Designing a minibinder against immunity protein Imm1

A glutamate stands out on one strand of Imm1, an immunity protein from Microlunatus parietis. With an arginine two places along, it presents a binder with opposite charges side by side, near a loop carrying prolines, leucines and a serine. The binder here has 70 residues and meets this site with its strands and a C-terminal helix. All the structures and outcomes below are computed predictions, untested by experiment.

Target sequence: MVEAWWQHGAASILSTAGDVDTMIDSMVRSGADYSVASLTCPDRPTLPSGLPDHELRIAALCTRGGILYGGPADGEDGTWYAVGTLADEPPVEYFHLGKDEEWPADSLVPIDLVRAAVKDFMINGGERPTGVEWRPWPG

Starting binder: GEVELVREATLRDEDGRVRMRVFEYRDGDDYYYRVILYDDDGNVSYVRTRRASSNSWDTYLLKRILNYYN

Folding the sequences together gives this model.
Amino acid sequence: MVEAWWQHGAASILSTAGDVDTMIDSMVRSGADYSVASLTCPDRPTLPSGLPDHELRIAALCTRGGILYGGPADGEDGTWYAVGTLADEPPVEYFHLGKDEEWPADSLVPIDLVRAAVKDFMINGGERPTGVEWRPWPG
Amino acid sequence: GEVELVREATLRDEDGRVRMRVFEYRDGDDYYYRVILYDDDGNVSYVRTRRASSNSWDTYLLKRILNYYN
């Protein structure tokens, strides 16, 4: 089960692949101000700071988006983004709860990769998704 | 070079009590990020400082907090 924060008020709770698609479709319909979602598996531990030990952060706007994972992967603790496959397209401006977020210029992927990554994250209990190439987040 | 405070953020609970402070320091070309946590009585319960060149998840979280509040 995944808890997703992309709008005010309450988290979306994701338990099925259909829940993932419904949420992403809702994000796209809601427009740019709601184009970023913060996803966690609530059963996982927290850091000493009380913050989550992992996060899948996604962007979804129109037919495109981005994927960011923070937490343990490949035997290390890190922050990575999925390498974009849409290098010739103009940059997309994303917002989380109306606040702009900078994403790497080379992070643009088709939205179907975003859907797949969230489904993989949900099935694997919050592990970094497979099926994309990961690059360290630029500091 | 002297260490310079670049950015800071203070996070409070619903009662207005300070729970977390986050700092970004610069020492020459190096950046450092510091977090301080406070318990229910207002005492410091946790302190950690990390170099910005670390790509660790907790360093990213501190940068995101600073970006949100600045």
């Amino acid at each position: 089960m995944v808890e997703a924060w992309w709008q005010h008020g309450a988290a979306s709770i994701l338990s099925t692949a259909g829940d993932v698609d419904t949420m992403i479709d809702s994000m796209v319909r809601s427009g740019a101000d709601y184009s970023v979602a913060s996803l966690t598996c609530p059963d996982r531990p927290t850091l000493p700071s009380g913050l989550p030990d992992h996060e899948l952060r996604i962007a979804a706007l129109c037919t495109r988006g981005g994927i960011l994972y923070g937490g343990p992967a490949d035997g290390e603790d890190g922050t990575w983004y999925a390498v974009g496959t849409l290098a010739d397209e103009p940059p997309v401006e994303y917002f989380h709860l109306g606040k702009d977020e900078e994403w790497p210029a080379d992070s643009l992927v088709p939205i179907d990769l975003v859907r797949a990554a969230v489904k993989d994250f949900m099935i694997n209990g919050g592990e970094r998704p497979t099926g994309v190439e990961w690059r360290p987040w630029p500091g | 070079g002297e260490v310079e405070l670049v950015r800071e953020a203070t996070l409070r609970d619903e009662d207005g009590r300070v729970r977390m402070r986050v700092f970004e320091y610069r020492d020459g070309d190096d950046y450092y990020y510091r977090v301080i946590l406070y318990d229910d009585d207002g005492n410091v319960s946790y302190v950690r400082t990390r170099r910005a060149s670390s790509n660790s998840w907790d360093t990213y979280l501190l940068k995101r907090i600073l970006n949100y509040y600045n």

Each variant is made from the best design so far, which I call the baseline, and is compared with it.

The first variant has isoleucine in place of Arg64, a helix residue that forms a salt bridge with the target's Glu55 and lies against its Arg57 despite their like charges. Its predicted grip on the target is looser than before. The model cannot place the variant reliably, so its contacts are unknown, but the salt bridge is probably worth more than any relief from repulsion.

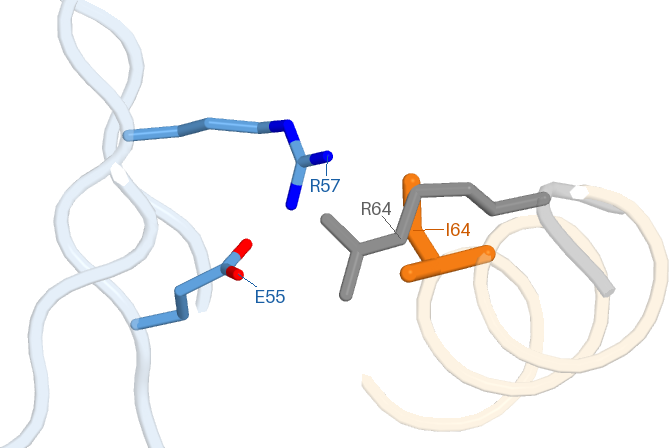
Isoleucine (orange) in place of Arg64 (gray), with target residues Glu55 and Arg57 in blue. Only one of the repeated predictions is pictured each time, with dashes for its possible hydrogen bonds; a bond that most other predictions lack is treated as absent in the text.

Next come glutamate in place of Arg34, a strand residue with no regular target contact, and proline in place of Tyr60, which rests on the target's Leu68, Thr79 and Trp137. The modeling suggests that the pair loosens binding. No dependable binding geometry emerges. Proline removes an aromatic ring and tends to disrupt helices, making it the likelier cause, though neither edit is tested alone.

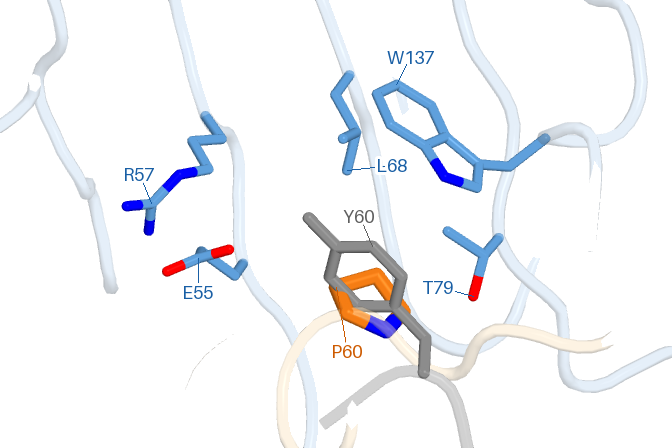
Proline in place of Tyr60, overlaid on the earlier design's pose, with target residues including Leu68, Thr79 and Trp137.

Another variant has phenylalanine in place of Asp58 and methionine in place of Ile65, both on the helix. The aspartate sits near the target's similarly charged Asp77, and the isoleucine grazes its Leu51. By prediction, this is probably a worse binder. Its position on the target is uncertain, so contacts cannot tell us which edit is responsible.

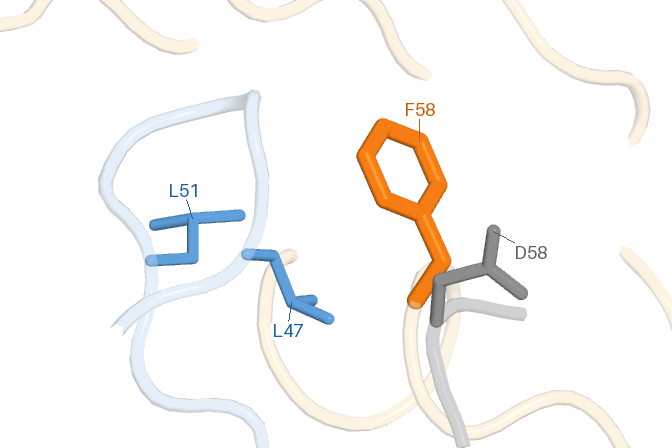
Phenylalanine in place of Asp58, with the target's Leu47 and Leu51.

Now take lysine in place of Trp57. At the start of the helix, this tryptophan lies on the target's Asp53, His54, Glu55, Gly70 and Gly71 and hydrogen bonds to its Pro52 backbone, while its own backbone bonds to target Asp77. Given this edit, the model expects diminished binding. It finds no convincing placement, plausibly because a flexible, charged chain cannot cover the surface that a flat ring does.

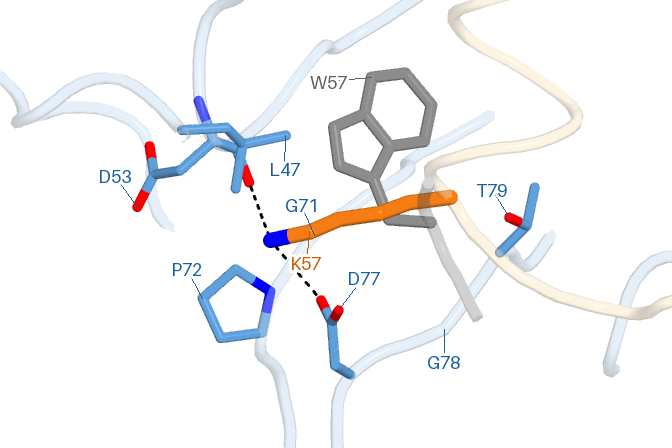
Lysine in place of Trp57, with target residues including Asp53, Gly71 and Asp77.

One helical turn along, the edit is phenylalanine in place of Leu61, which leans on the target's Leu51. The computed grip is looser than the baseline's. The modeled complex is too uncertain to read, but a rigid ring may be the wrong shape for this leucine contact.

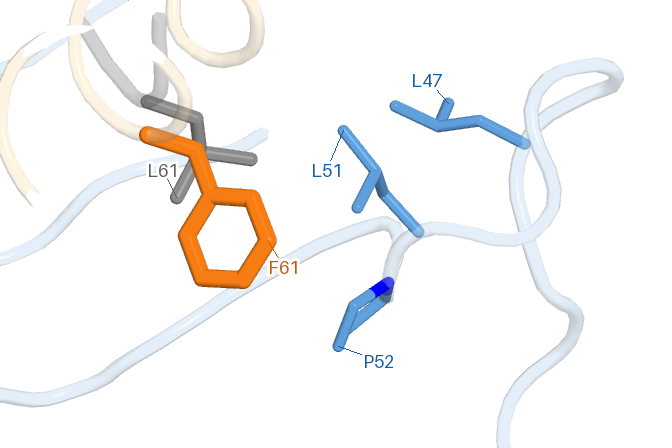
Phenylalanine in place of Leu61, with the target's Leu47, Leu51 and Pro52.

On the binder's third strand, serine goes in place of Leu37, which presses on Ser49 in the target's loop. The modeled complex suggests that this tightens binding greatly. The new serine hydrogen bonds to the backbone of target Ser49. The binder's Met20 now reaches target Ser49 and Leu51, and its Tyr46 also meets that Ser49. A small polar side chain seems to let the loop settle against the binder's strands. This variant becomes the baseline.

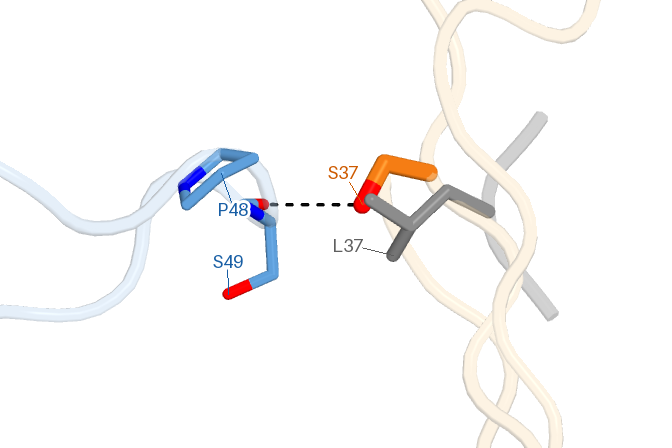
Serine in place of Leu37, with the target's Pro48 and Ser49.

The following variant has threonine in place of Leu61, the helix residue lying against target Leu51. The prediction marks it as probably a much worse binder. No trustworthy arrangement is found. Threonine is shorter, more polar and less suited to a helix, and together with the phenylalanine result this suggests that leucine's particular shape matters.

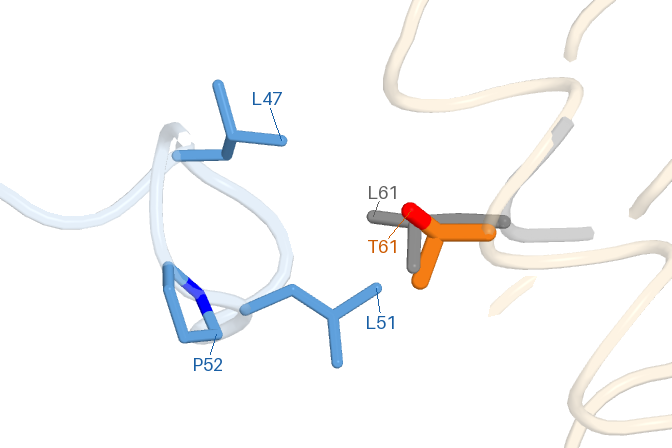
Threonine in place of Leu61, with the target's Leu47, Leu51 and Pro52.

Two neighbors then change together: tyrosine in place of Trp57, the ring covering target residues Asp53 to Glu55, Gly70 and Gly71, and glutamate in place of Asp58, the acid near target Asp77. Given both edits, the model expects improved binding. Tyrosine covers the same patch and trades the hydrogen bond to the target's Pro52 backbone for one to its Glu55. The longer glutamate no longer sits by target Asp77, instead lying along the target's Leu47 and Leu51 and hydrogen bonding to its Ser49. Elsewhere, binder Lys63 recovers a bond to the target's Gly139 backbone that the starting design had, and binder Ile65 leaves target Leu51. Either edit could explain the gain, and both are carried forward.

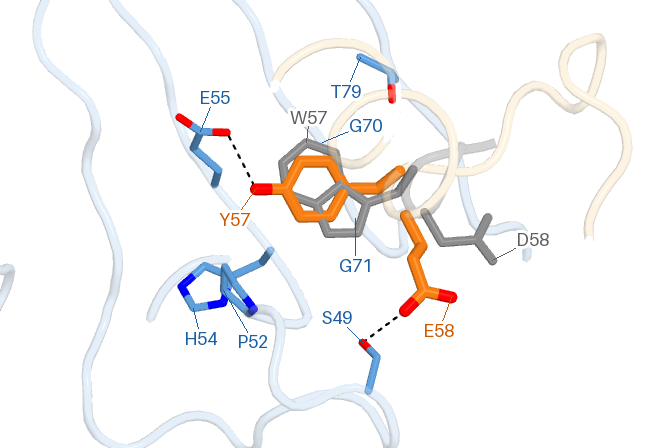
Tyrosine in place of Trp57 and glutamate in place of Asp58, with target residues including Ser49, Pro52, Glu55 and Gly70.

Consider methionine in place of Leu61, which now touches the target's Leu51 and Pro52, along with glutamate in place of Lys63, which bonds to its Gly139 backbone. The predicted grip is far looser than before. Methionine only brushes target Leu51 and Glu55, and the glutamate finds no lasting partner. Binder Tyr57 also loses its bond to target Glu55, bonding instead to the target's Pro52 and His54 backbones and touching its Leu47. Poorer packing and the loss of lysine's hydrogen bond may both contribute.

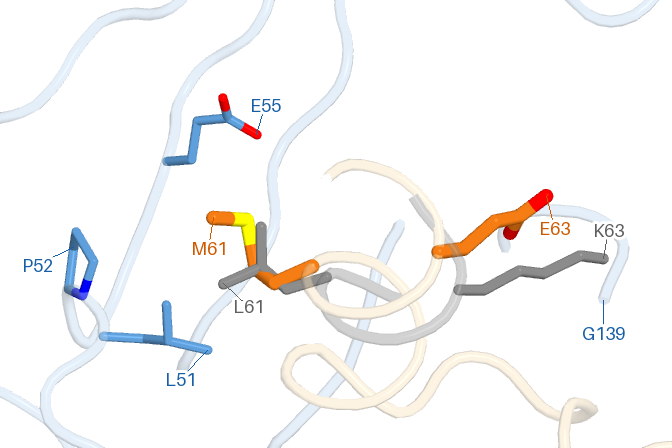
Methionine in place of Leu61 and glutamate in place of Lys63, with the target's Leu51, Pro52, Glu55 and Gly139.

On the fourth strand, glycine goes in place of Arg48, which has no consistent contact with the target. The modeled complex suggests tighter binding. Glycine makes no steady contact either, and binder Ser37 loses some packing against target Ser49 while keeping its hydrogen bond. The contacts do not explain the gain, but the edit joins the baseline.

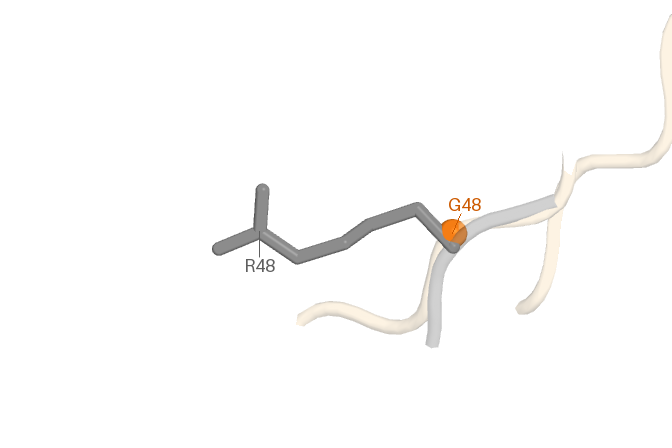
Glycine in place of Arg48, with no target residue near enough to show.

The next variant has glutamate in place of Met20, which lies on the target's Ser49 and Leu51, and aspartate in place of Glu58, which meets its Leu47, Ser49 and Leu51. As computed, it is probably a far worse binder. Binder Glu20 keeps only the contact with target Leu51, while the aspartate loses the loop and again sits near target Asp77. Binder Leu61 also parts from target Pro52. Shorter reach, charge repulsion and an acid set against a leucine are all plausible costs that this pairing cannot separate.

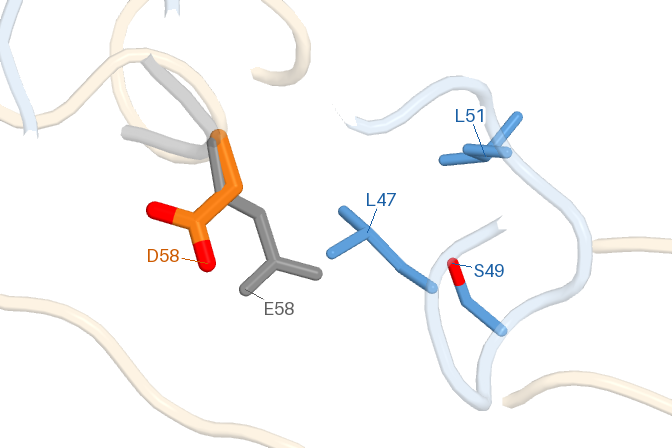
Aspartate in place of Glu58, with the target's Leu47, Ser49 and Leu51.

Another pair puts tyrosine in place of Ser37, the partner of the target's Ser49 backbone, and alanine in place of Ser56, a loop residue whose backbone bonds to target Thr79. The model expects greatly diminished binding. Tyrosine keeps the hydrogen bond and lies on target Ser49 and Gly50, while alanine only skims target Asp77 and Gly78. The binder's Met20 leaves target Ser49, its Asn55 loses a backbone bond with target Thr79 and engages target Asp77, and its Tyr57 loses the bond to target Glu55. The bulky ring may shift the binder, though the alanine could share the blame.

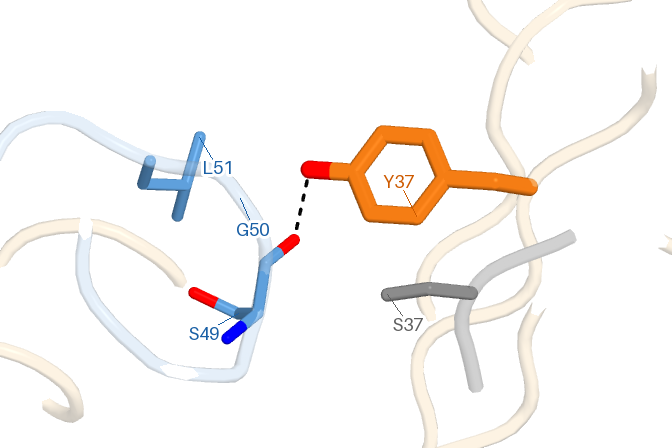
Tyrosine in place of Ser37, with the target's Ser49, Gly50 and Leu51.

A single edit follows, arginine in place of Ser37, again replacing the serine bonded to target Ser49. The predicted grip is looser than the baseline's. Arginine bonds to the target's Pro48 backbone and rests on its Ser49 and Gly50, but the binder's Met20, Glu58 and Lys63 lose contacts with target Ser49, Leu51 and Gly139, respectively. Leucine, tyrosine and arginine together suggest that a large side chain here crowds the loop, even when it can hydrogen bond.

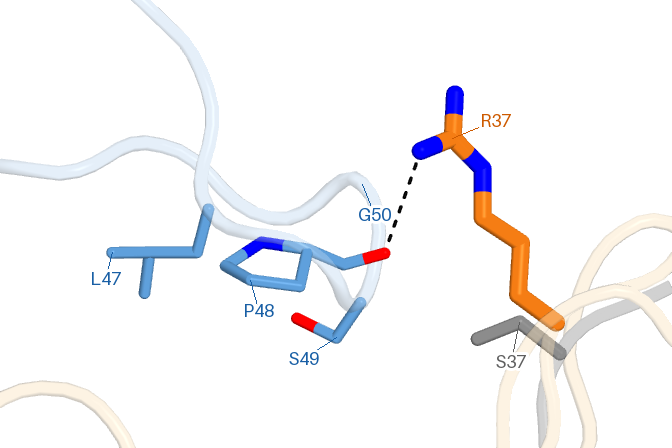
Arginine in place of Ser37, with the target's Leu47, Pro48, Ser49 and Gly50.

Near the end of the helix, phenylalanine goes in place of Tyr68, which lies against target Lys99 and bonds to it through its backbone. The modeled complex suggests essentially unchanged binding. Both contacts persist, so the hydroxyl appears dispensable. The baseline keeps tyrosine.

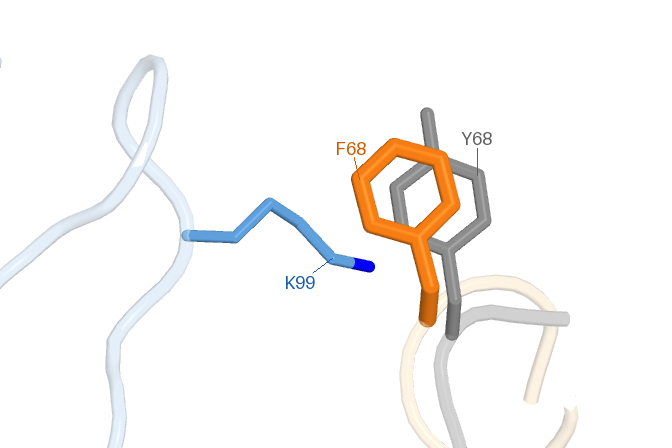
Phenylalanine in place of Tyr68, with the target's Lys99.

On the first strand, the edit is isoleucine in place of Thr10, which has no steady partner on the target. The prediction is that this is probably a neutral change. Isoleucine finds no partner either, which likely explains the result, and threonine stays.

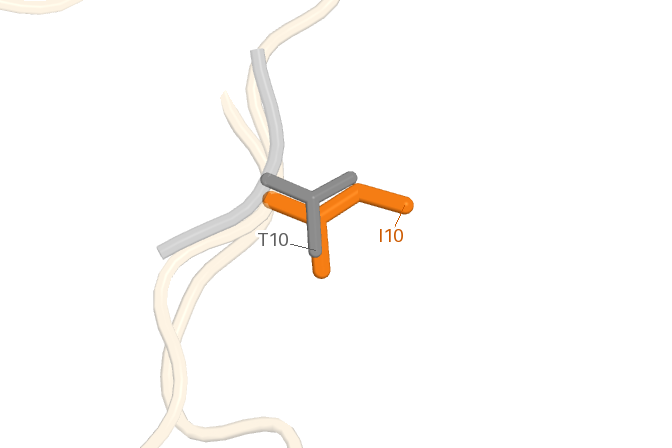
Isoleucine in place of Thr10, with no target residue close enough to draw.

Now take isoleucine in place of Val35, a strand residue that just reaches target Ser49, with lysine in place of Asn55, a loop residue hydrogen bonded to target Thr79. Given these edits, the model expects improved binding. Isoleucine sits more fully against that serine. Lysine gives up the hydrogen bonds and only grazes the target's Asp77, Gly78 and Thr79, and binder Glu58 slips off target Leu51. Isoleucine's extra carbon may help, as might a positive charge near the target's aspartate, but the contacts give no clear explanation. Both edits enter the baseline.

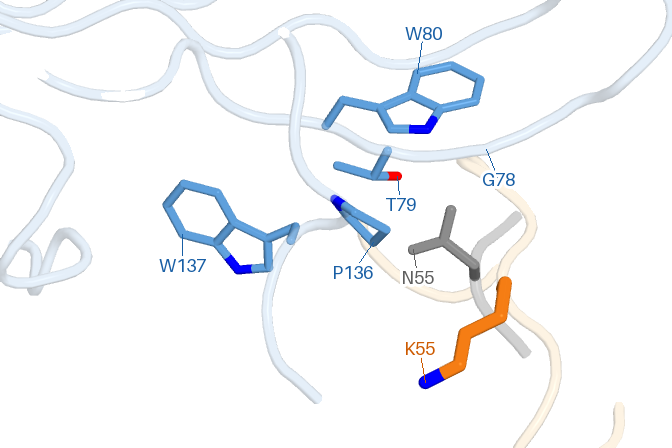
Lysine in place of Asn55, with target residues including Gly78, Thr79 and Trp137.

Back on the fourth strand, tryptophan goes in place of Tyr46, which rests on the target's Pro48 and Ser49. The predicted grip is about as tight as before. The larger ring touches the same residues, while binder Ile35 loses its contact with target Ser49. Extra aromatic surface seems to add little, and tyrosine stays.

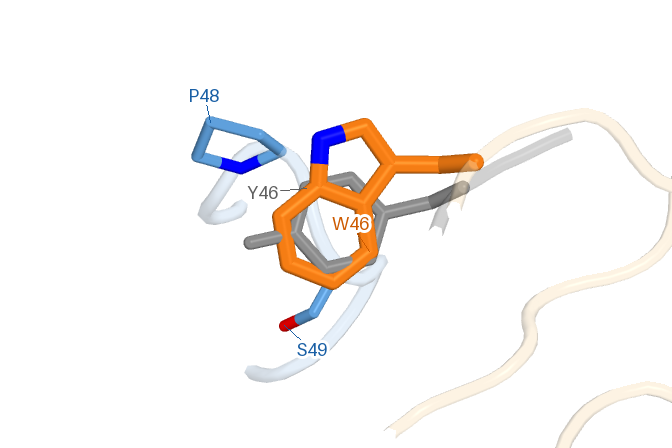
Tryptophan in place of Tyr46, with the target's Pro48 and Ser49.

The best design overall therefore carries Ile35, Ser37, Gly48, Lys55, Tyr57 and Glu58. It is predicted to bind far better than the starting design, and its interface is modeled with confidence.

Final binder: GEVELVREATLRDEDGRVRMRVFEYRDGDDYYYRIISYDDDGNVSYVGTRRASSKSYETYLLKRILNYYN

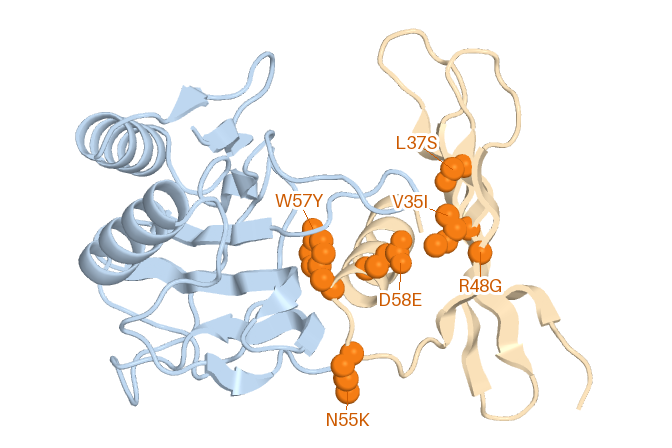
The whole final complex, with the target in pale blue, the binder in pale orange and side chains that differ from the start as orange spheres.

For this target, the predictions favor a helix with an aromatic ring at binder position 57, covering the target's Pro52 to Glu55, Gly70 and Gly71. Tyrosine there, paired with glutamate at 58, does best, with hydrogen bonds to target Glu55 and Ser49 respectively. They also favor leucine at 61 against target Leu51 and Pro52, and arginine at 64 for the salt bridge to target Glu55. The binder's Tyr60 covers target Leu68, Thr79 and Trp137, its Leu62 meets target Leu51, and its Lys63 bonds to target Gly139, although none of these is tested alone.

Against the target loop around Ser49, the predictions favor a small hydrogen-bonding residue at binder position 37, surrounded by nonpolar side chains at 20 and 35 and a ring at 46. Positions 46 and 68 each tolerate a different aromatic residue. They disfavor bulk at 37, lysine at 57, reshaping the leucine at 61 and trading the charge at 64 for isoleucine. On the weaker evidence of paired edits, they also argue against proline at 60, aspartate or phenylalanine at 58, and acids at 20 or 63.